The target is the Co-chaperone DjlA N-terminal domain-containing protein from bacteria.

Target sequence: MKKIESIAYLYASMMNSDDKIATKELESWYKAARKRWPEVTKEDAGNTLKNTLYFLKSQSSSERINNLEIVLKELKTNLKKTELDNLAKDLSDLIQSDGKITVGEINLAGLLRWKLGTDINFN

Starting minibinder sequence: NEEEESIIFKVLTLLKLLLLIIEKYEEEEEDEDEEDEKEFLDVAEEFLDIIEKKFGNKSERVAELVSLARRRVRRRRAQ

Predicted complex (target, then binder):
Amino acid sequence: MKKIESIAYLYASMMNSDDKIATKELESWYKAARKRWPEVTKEDAGNTLKNTLYFLKSQSSSERINNLEIVLKELKTNLKKTELDNLAKDLSDLIQSDGKITVGEINLAGLLRWKLGTDINFN
Amino acid sequence: NEEEESIIFKVLTLLKLLLLIIEKYEEEEEDEDEEDEKEFLDVAEEFLDIIEKKFGNKSERVAELVSLARRRVRRRRAQ
């Protein structure tokens, strides 16, 4: 699985499972994709996410977990600690838009502070 | 139900990411990281407490990952 597809899988996993991608979720994905692949087009990044969401939706619960493990192994092998920290920060931005896993119930700000603890601004 | 399964999958994703980050601290043991690691481990335990309370009784997989992560955190602190 390409690195962009592995990161897209994490994004899709954290998004709502309804049929539409919220504008904020798409913008968060675009920011994350362009930060890592400055040459990626809006169309290509958008298609990557859509195909990943379709793939995720077609999986059974067991298949989703198995593929998540594969994705995480790929990312562990291919990303340095700082890149994983940055990915976790990017996913934090996405999670806050979900509404079902609130910052107050899960101390995500604290989790993301392990490496760069002063960089996170939650208002 | 489908709503609960979706939330549980998101929680599992976050737990697995937490475990991956713990592993990176174990692999990249340098003196500069000791204060950062302590802060991370403190936060990880708080996160695990919240997840266990909210979701530990709703998913055996969540409970298992929480237990594993707590053991890894405690092991790191003992070193």

Every structure and every effect on binding described here is computed, not measured.

What does E28M do in the loop after the binder's first helix? Predicted affinity is lower, so the starting design stays. Glutamate rests against target K81, while the methionine version cannot be placed reliably on the target. A negative charge probably suits this lysine's surroundings better than a neutral, greasy side chain.

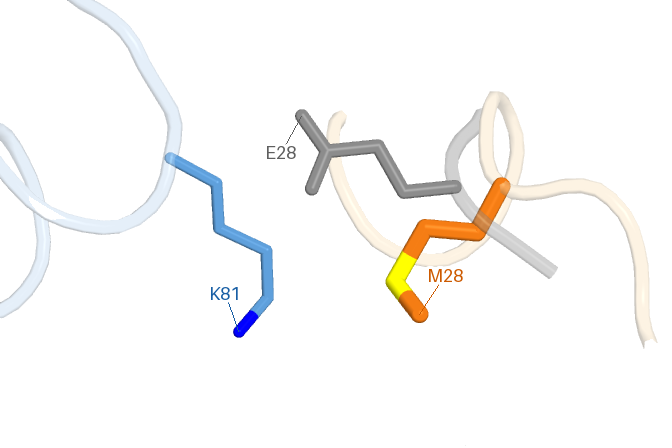
E28M beside target K81, with the old side chain gray, the new one orange and target residues blue. Only one of the repeated predictions is pictured each time, with dashes for its possible hydrogen bonds; the text follows the consensus of the predictions, so the two can differ.

How does F9Q fare in the first helix? It ranks lower and is dropped. Phenylalanine lies against target S13, L56, R64, I65 and L68, and glutamine gives no dependable model of the complex. A polar amide is likely a poor substitute for a ring on this largely nonpolar patch.

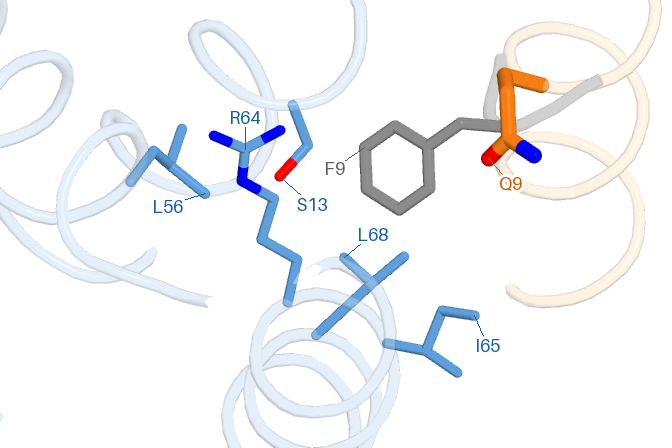
F9Q with target S13, L56, R64, I65 and L68.

What follows from F40A in the second helix? Predicted affinity is about the same, and the change is not kept. Alanine touches target L116 where the ring met target W114. Elsewhere, binder Y25 gains a hydrogen bond to target D85 and binder I50 leaves target I106, so gains and losses may balance.

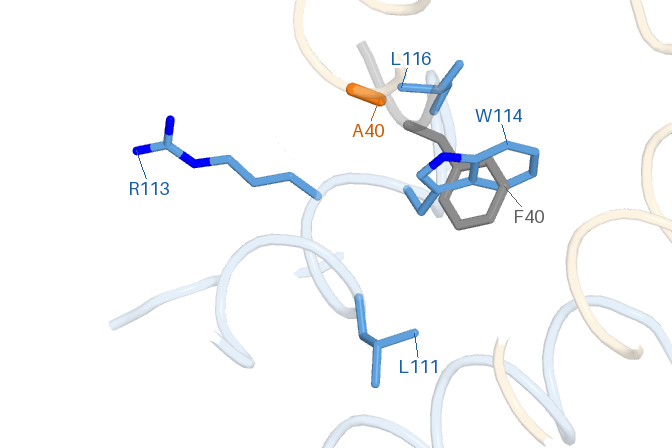
F40A with target L111, R113, W114 and L116.

What happens when E28Y in the loop joins V43E and I51V in the second helix? The modelled interface deteriorates, and all three are discarded. The original residues meet target K81, L111 and, marginally, I106, respectively; the variant has no trustworthy placement. A charge beside leucine could be costly, but this round cannot separate the changes.

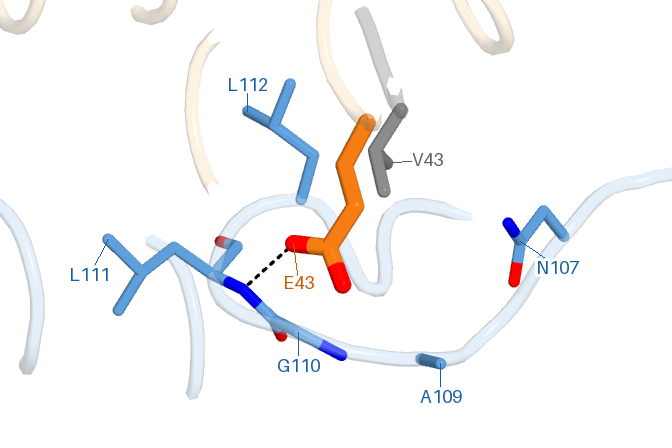
V43E with target N107, A109, G110, L111 and L112.

How does the first helix take L20V? Predicted affinity is higher, making this the best design so far. Leucine contacts target L72, K76 and L84, whereas valine keeps K76 and L84. The shorter side chain may fit more comfortably while remaining nonpolar, though the contacts alone do not explain the gain.

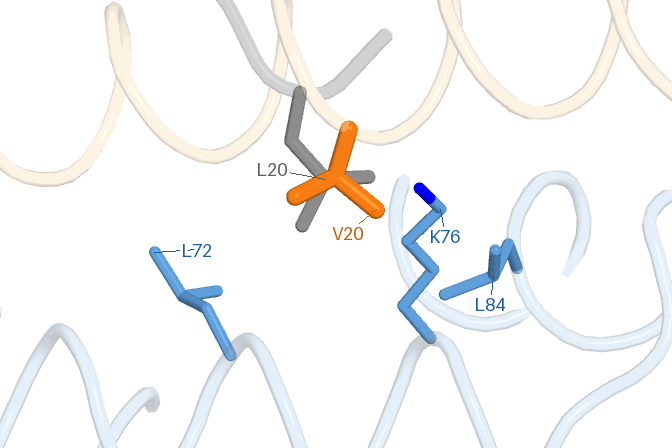
L20V with target L72, K76 and L84.

With V20 carried forward, what does K24F do a turn further along? The design ranks far lower. Lysine hydrogen-bonds to the backbone of target K76 and L79 and lies against target K81 and L84. Phenylalanine cannot donate those bonds, which may be why no convincing complex emerges.

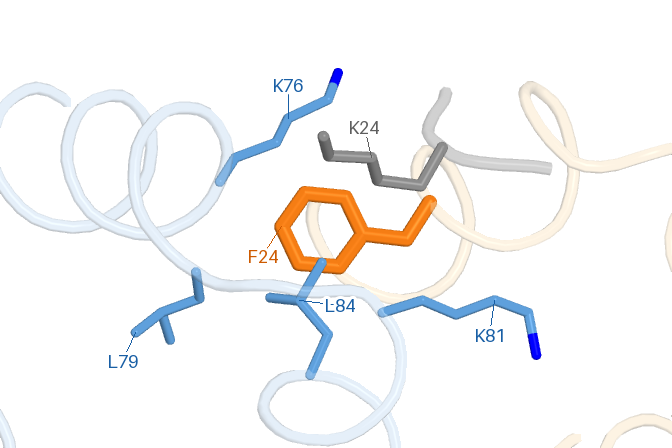
K24F with target K76, L79, K81 and L84.

What is the effect of F47D in the second helix? Predicted affinity is lower than for the best design so far. Both side chains touch target L111, but a carboxylate is presumably a poor partner for leucine. Binder F9, F40 and V43 also lose their respective contacts with target I65, W114 and R113.

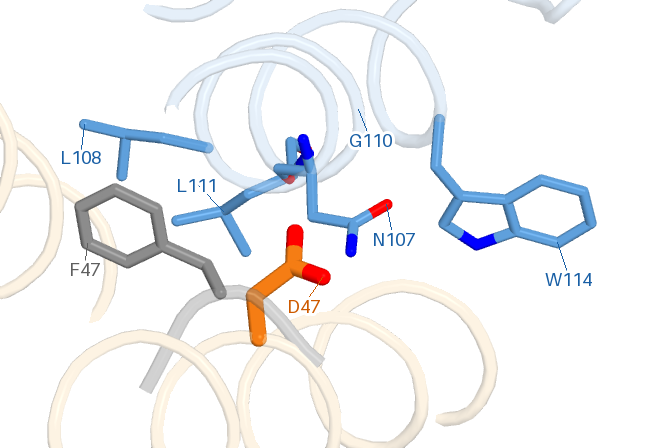
F47D with target N107, L108, G110, L111 and W114.

How do E5V in the first helix, D33N in the loop and F40Y in the second helix fare together? They rank lower. Tyrosine preserves the contact with target W114, but asparagine gives up the salt bridge to target K81, and valine loses a faint contact with target S61. The missing salt bridge is a plausible cause, although it is not tested alone.

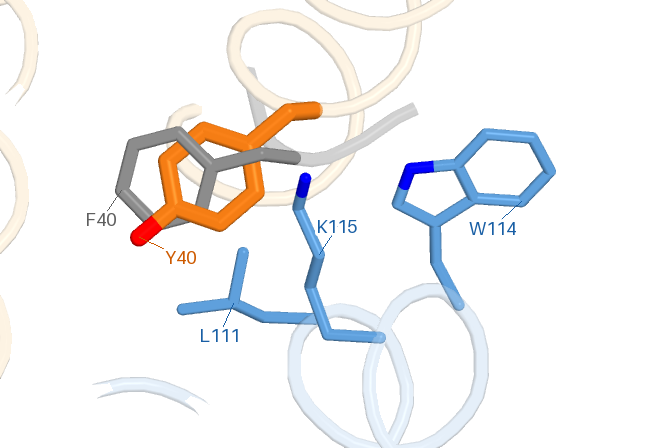
F40Y with target L111, W114 and K115.

What comes of E23Y, late in the first helix? The modelled interface deteriorates sharply. Glutamate forms a salt bridge with target K76, and with tyrosine the binder's position becomes uncertain. This suggests that the site favors an acid over a bulky neutral ring.

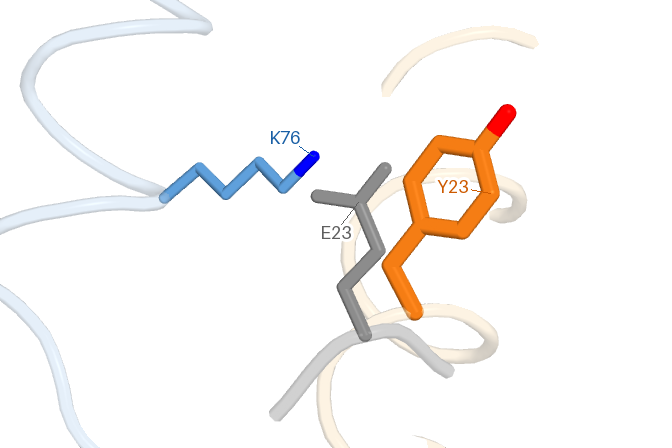
E23Y beside target K76.

What does L65V do in the third helix? The modelled interface improves, and V65 joins V20 in the best design so far. Neither leucine nor valine holds a consistent contact with the target. Binder F47 gains target L108 while binder V43 loses target R113, so the benefit may be indirect, through how the binder's helices settle together.

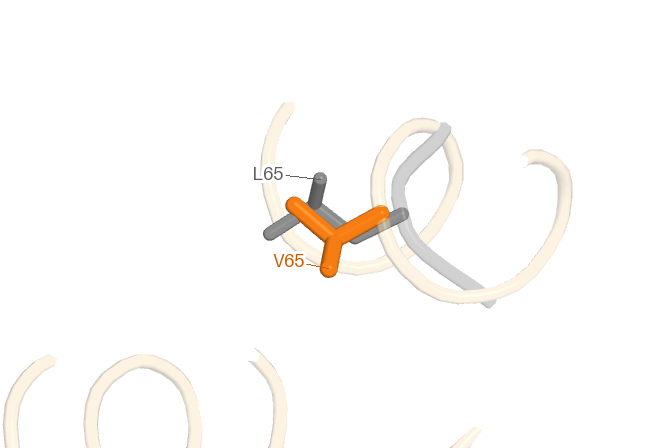
L65V, with no target residue near enough to draw.

How does F9Y play out in the first helix? Predicted affinity is far lower. Phenylalanine meets target S13, L56, R64 and I65, but tyrosine retains only S13. The binder shifts, and despite new contacts elsewhere, its K16 stops resting against target L68 and E69. As with glutamine, added polarity seems unwelcome here.

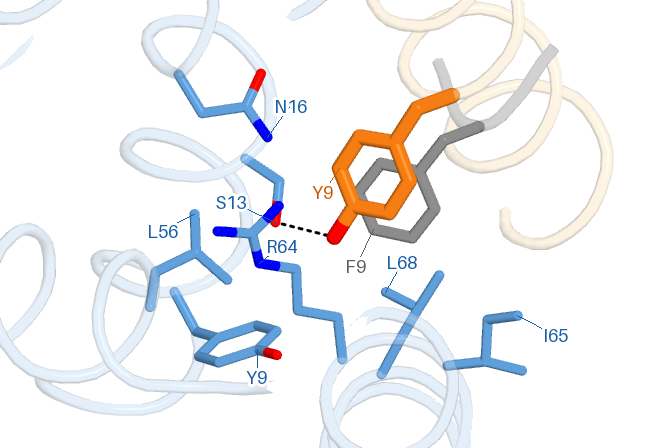
F9Y with target residues including S13, L56, R64 and I65.

What about K10M and V11E in the first helix, combined with V43W in the second? This round ranks far lower. Beforehand, binder K10 hydrogen-bonds to target N16 and touches target M14 and I101, binder V11 grazes target L108, and binder V43 meets target K115. Afterwards no reliable arrangement is found. The lost hydrogen-bond donor, the new charge or the added bulk could each contribute.

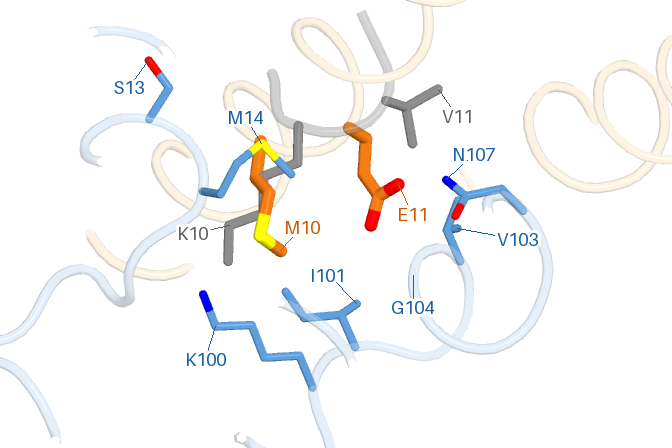
K10M and V11E with target residues including M14, K100 and I101.

What does K10R do on its own? The modelled interface deteriorates. Arginine stays against target M14 and bonds to its backbone, but lacks lysine's contacts with target N16 and I101. Although binder L12 gains target I65, keeping the positive charge is apparently not enough; the shape of the side chain may matter too.

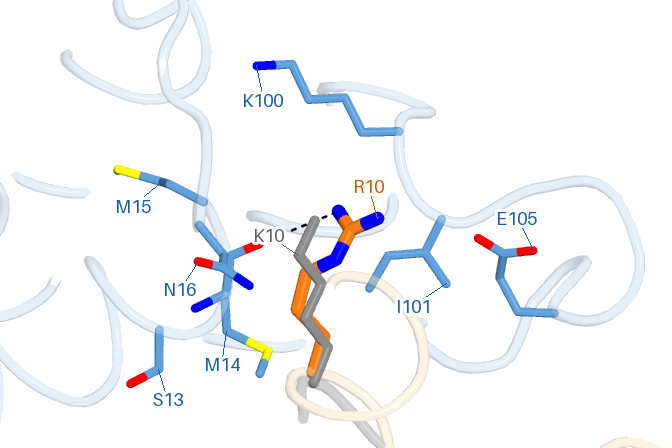
K10R with target residues including M14, N16 and I101.

Where does I7F, early in the first helix, leave the design? It ranks lower. Isoleucine has no lasting target contact, whereas phenylalanine reaches target I101 and V103. Meanwhile binder K10 loses target N16 and I101, suggesting that the ring gains its contacts at the expense of more useful ones.

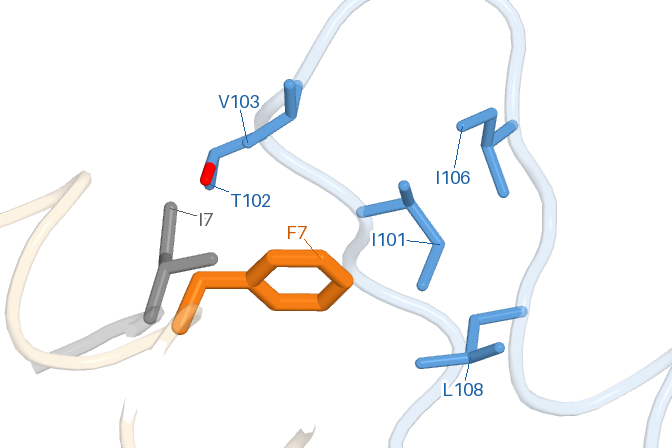
I7F with target I101, T102, V103, I106 and L108.

How does the first helix respond to E5H, V11L and E27D together? Predicted affinity is much lower. Aspartate retains the salt bridge to target K76, while positions 5 and 11 lose glancing contacts with target S61 and L108. Binder K10 trades target N16 and I101 for a bond to the target M14 backbone, and binder E28 loses its bond to the target K81 backbone. These indirect losses may matter, but no single change can be blamed.

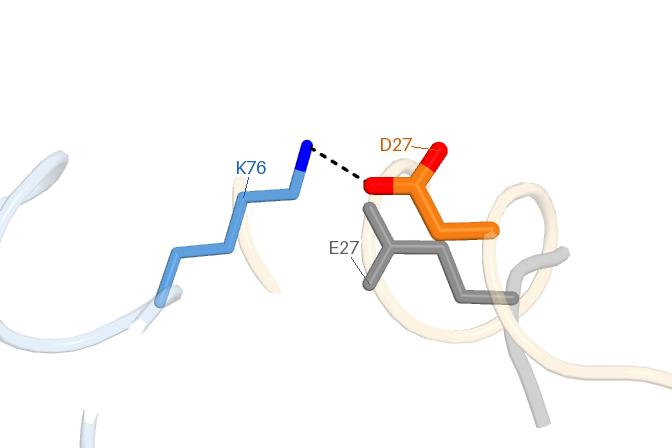
E27D beside target K76.

What results from K16R and Y25L in the first helix, plus F47W in the second? The combination ranks lower. Arginine keeps the salt bridge to target E69 but loses target L68. Leucine stays against target K81 without tyrosine's hydrogen bond to target D85. Tryptophan reaches target L111 as well as L108, which perhaps fails to offset those losses.

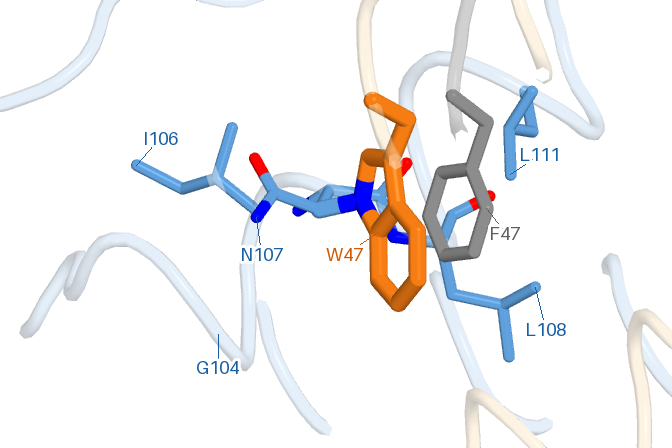
F47W with target G104, I106, N107, L108 and L111.

How does K24W fare in the first helix? The modelled interface deteriorates greatly. Lysine bonds to the backbone of target K76 and L79 while lying along target K80, K81 and L84; tryptophan yields no credible bound arrangement. Both aromatic replacements point to a need for a slender side chain whose charged tip can reach backbone oxygens.

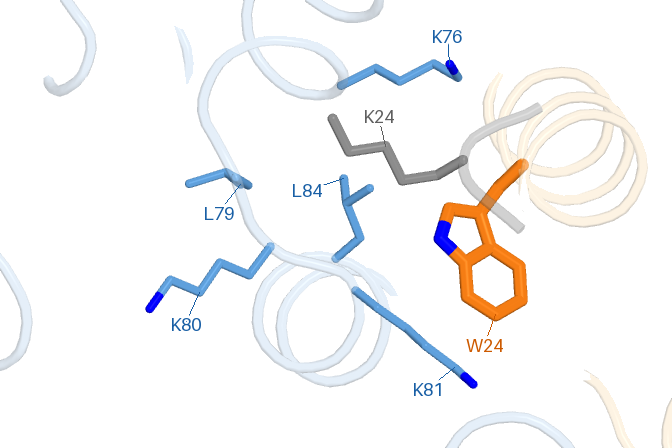
K24W with target K76, L79, K80, K81 and L84.

What do Y25R, V43A and L68R, one in each helix, do together? Predicted affinity is higher, and all three are kept. At position 25, a salt bridge to target D85 replaces tyrosine's hydrogen bond, though arginine also sits against the similarly charged target K81. Alanine gives up valine's contact with target K115 and only brushes target L111, while binder position 68 has no persistent target contact before or after. The salt bridge may drive the gain, but no variant isolates it.

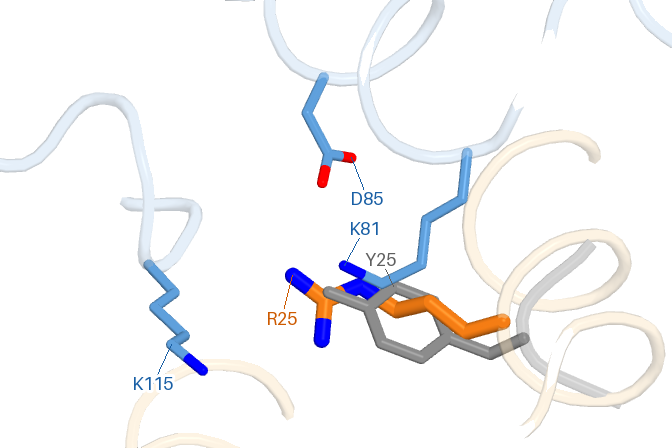
Y25R with target K81, D85 and K115.

The best design overall carries L20V, Y25R, V43A, L65V and L68R. It ranks far higher than the start, and its interface is predicted with confidence.

Final sequence: NEEEESIIFKVLTLLKLLLVIIEKREEEEEDEDEEDEKEFLDAAEEFLDIIEKKFGNKSERVAEVVSRARRRVRRRRAQ

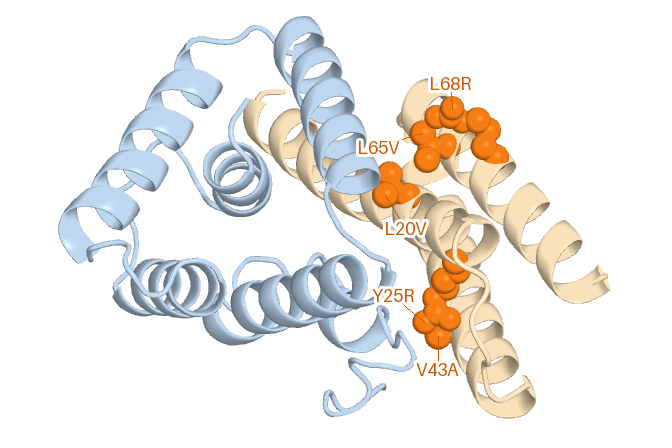
The whole final complex, with the target pale blue, the binder pale orange and side chains that differ from the start as orange spheres.

For this target, the predictions favor a binder whose first helix carries most of the interface through a nonpolar face. Position 9 prefers phenylalanine against target L56, I65 and L68. Binder T13, L14 and L17 continue that face across target M14, I95 and A88, and position 20 does better with valine than leucine. On the second helix, phenylalanine is favored over aspartate at 47, whereas the ring at 40 appears dispensable. Away from the interface, valine is favored over leucine at 65.

Around that face, the models favor well-placed charges: lysine at 10 for target N16, lysine at 24 for the backbone of target K76 and L79, and glutamates at 23 and 28 for target K76 and K81. Binder K16, R25 and E27 pair with target E69, D85 and K76, though none is tested alone. The predictions argue against polar groups at 9, aromatic rings at 23 or 24, and bulk at 7 that disturbs the contacts of binder K10.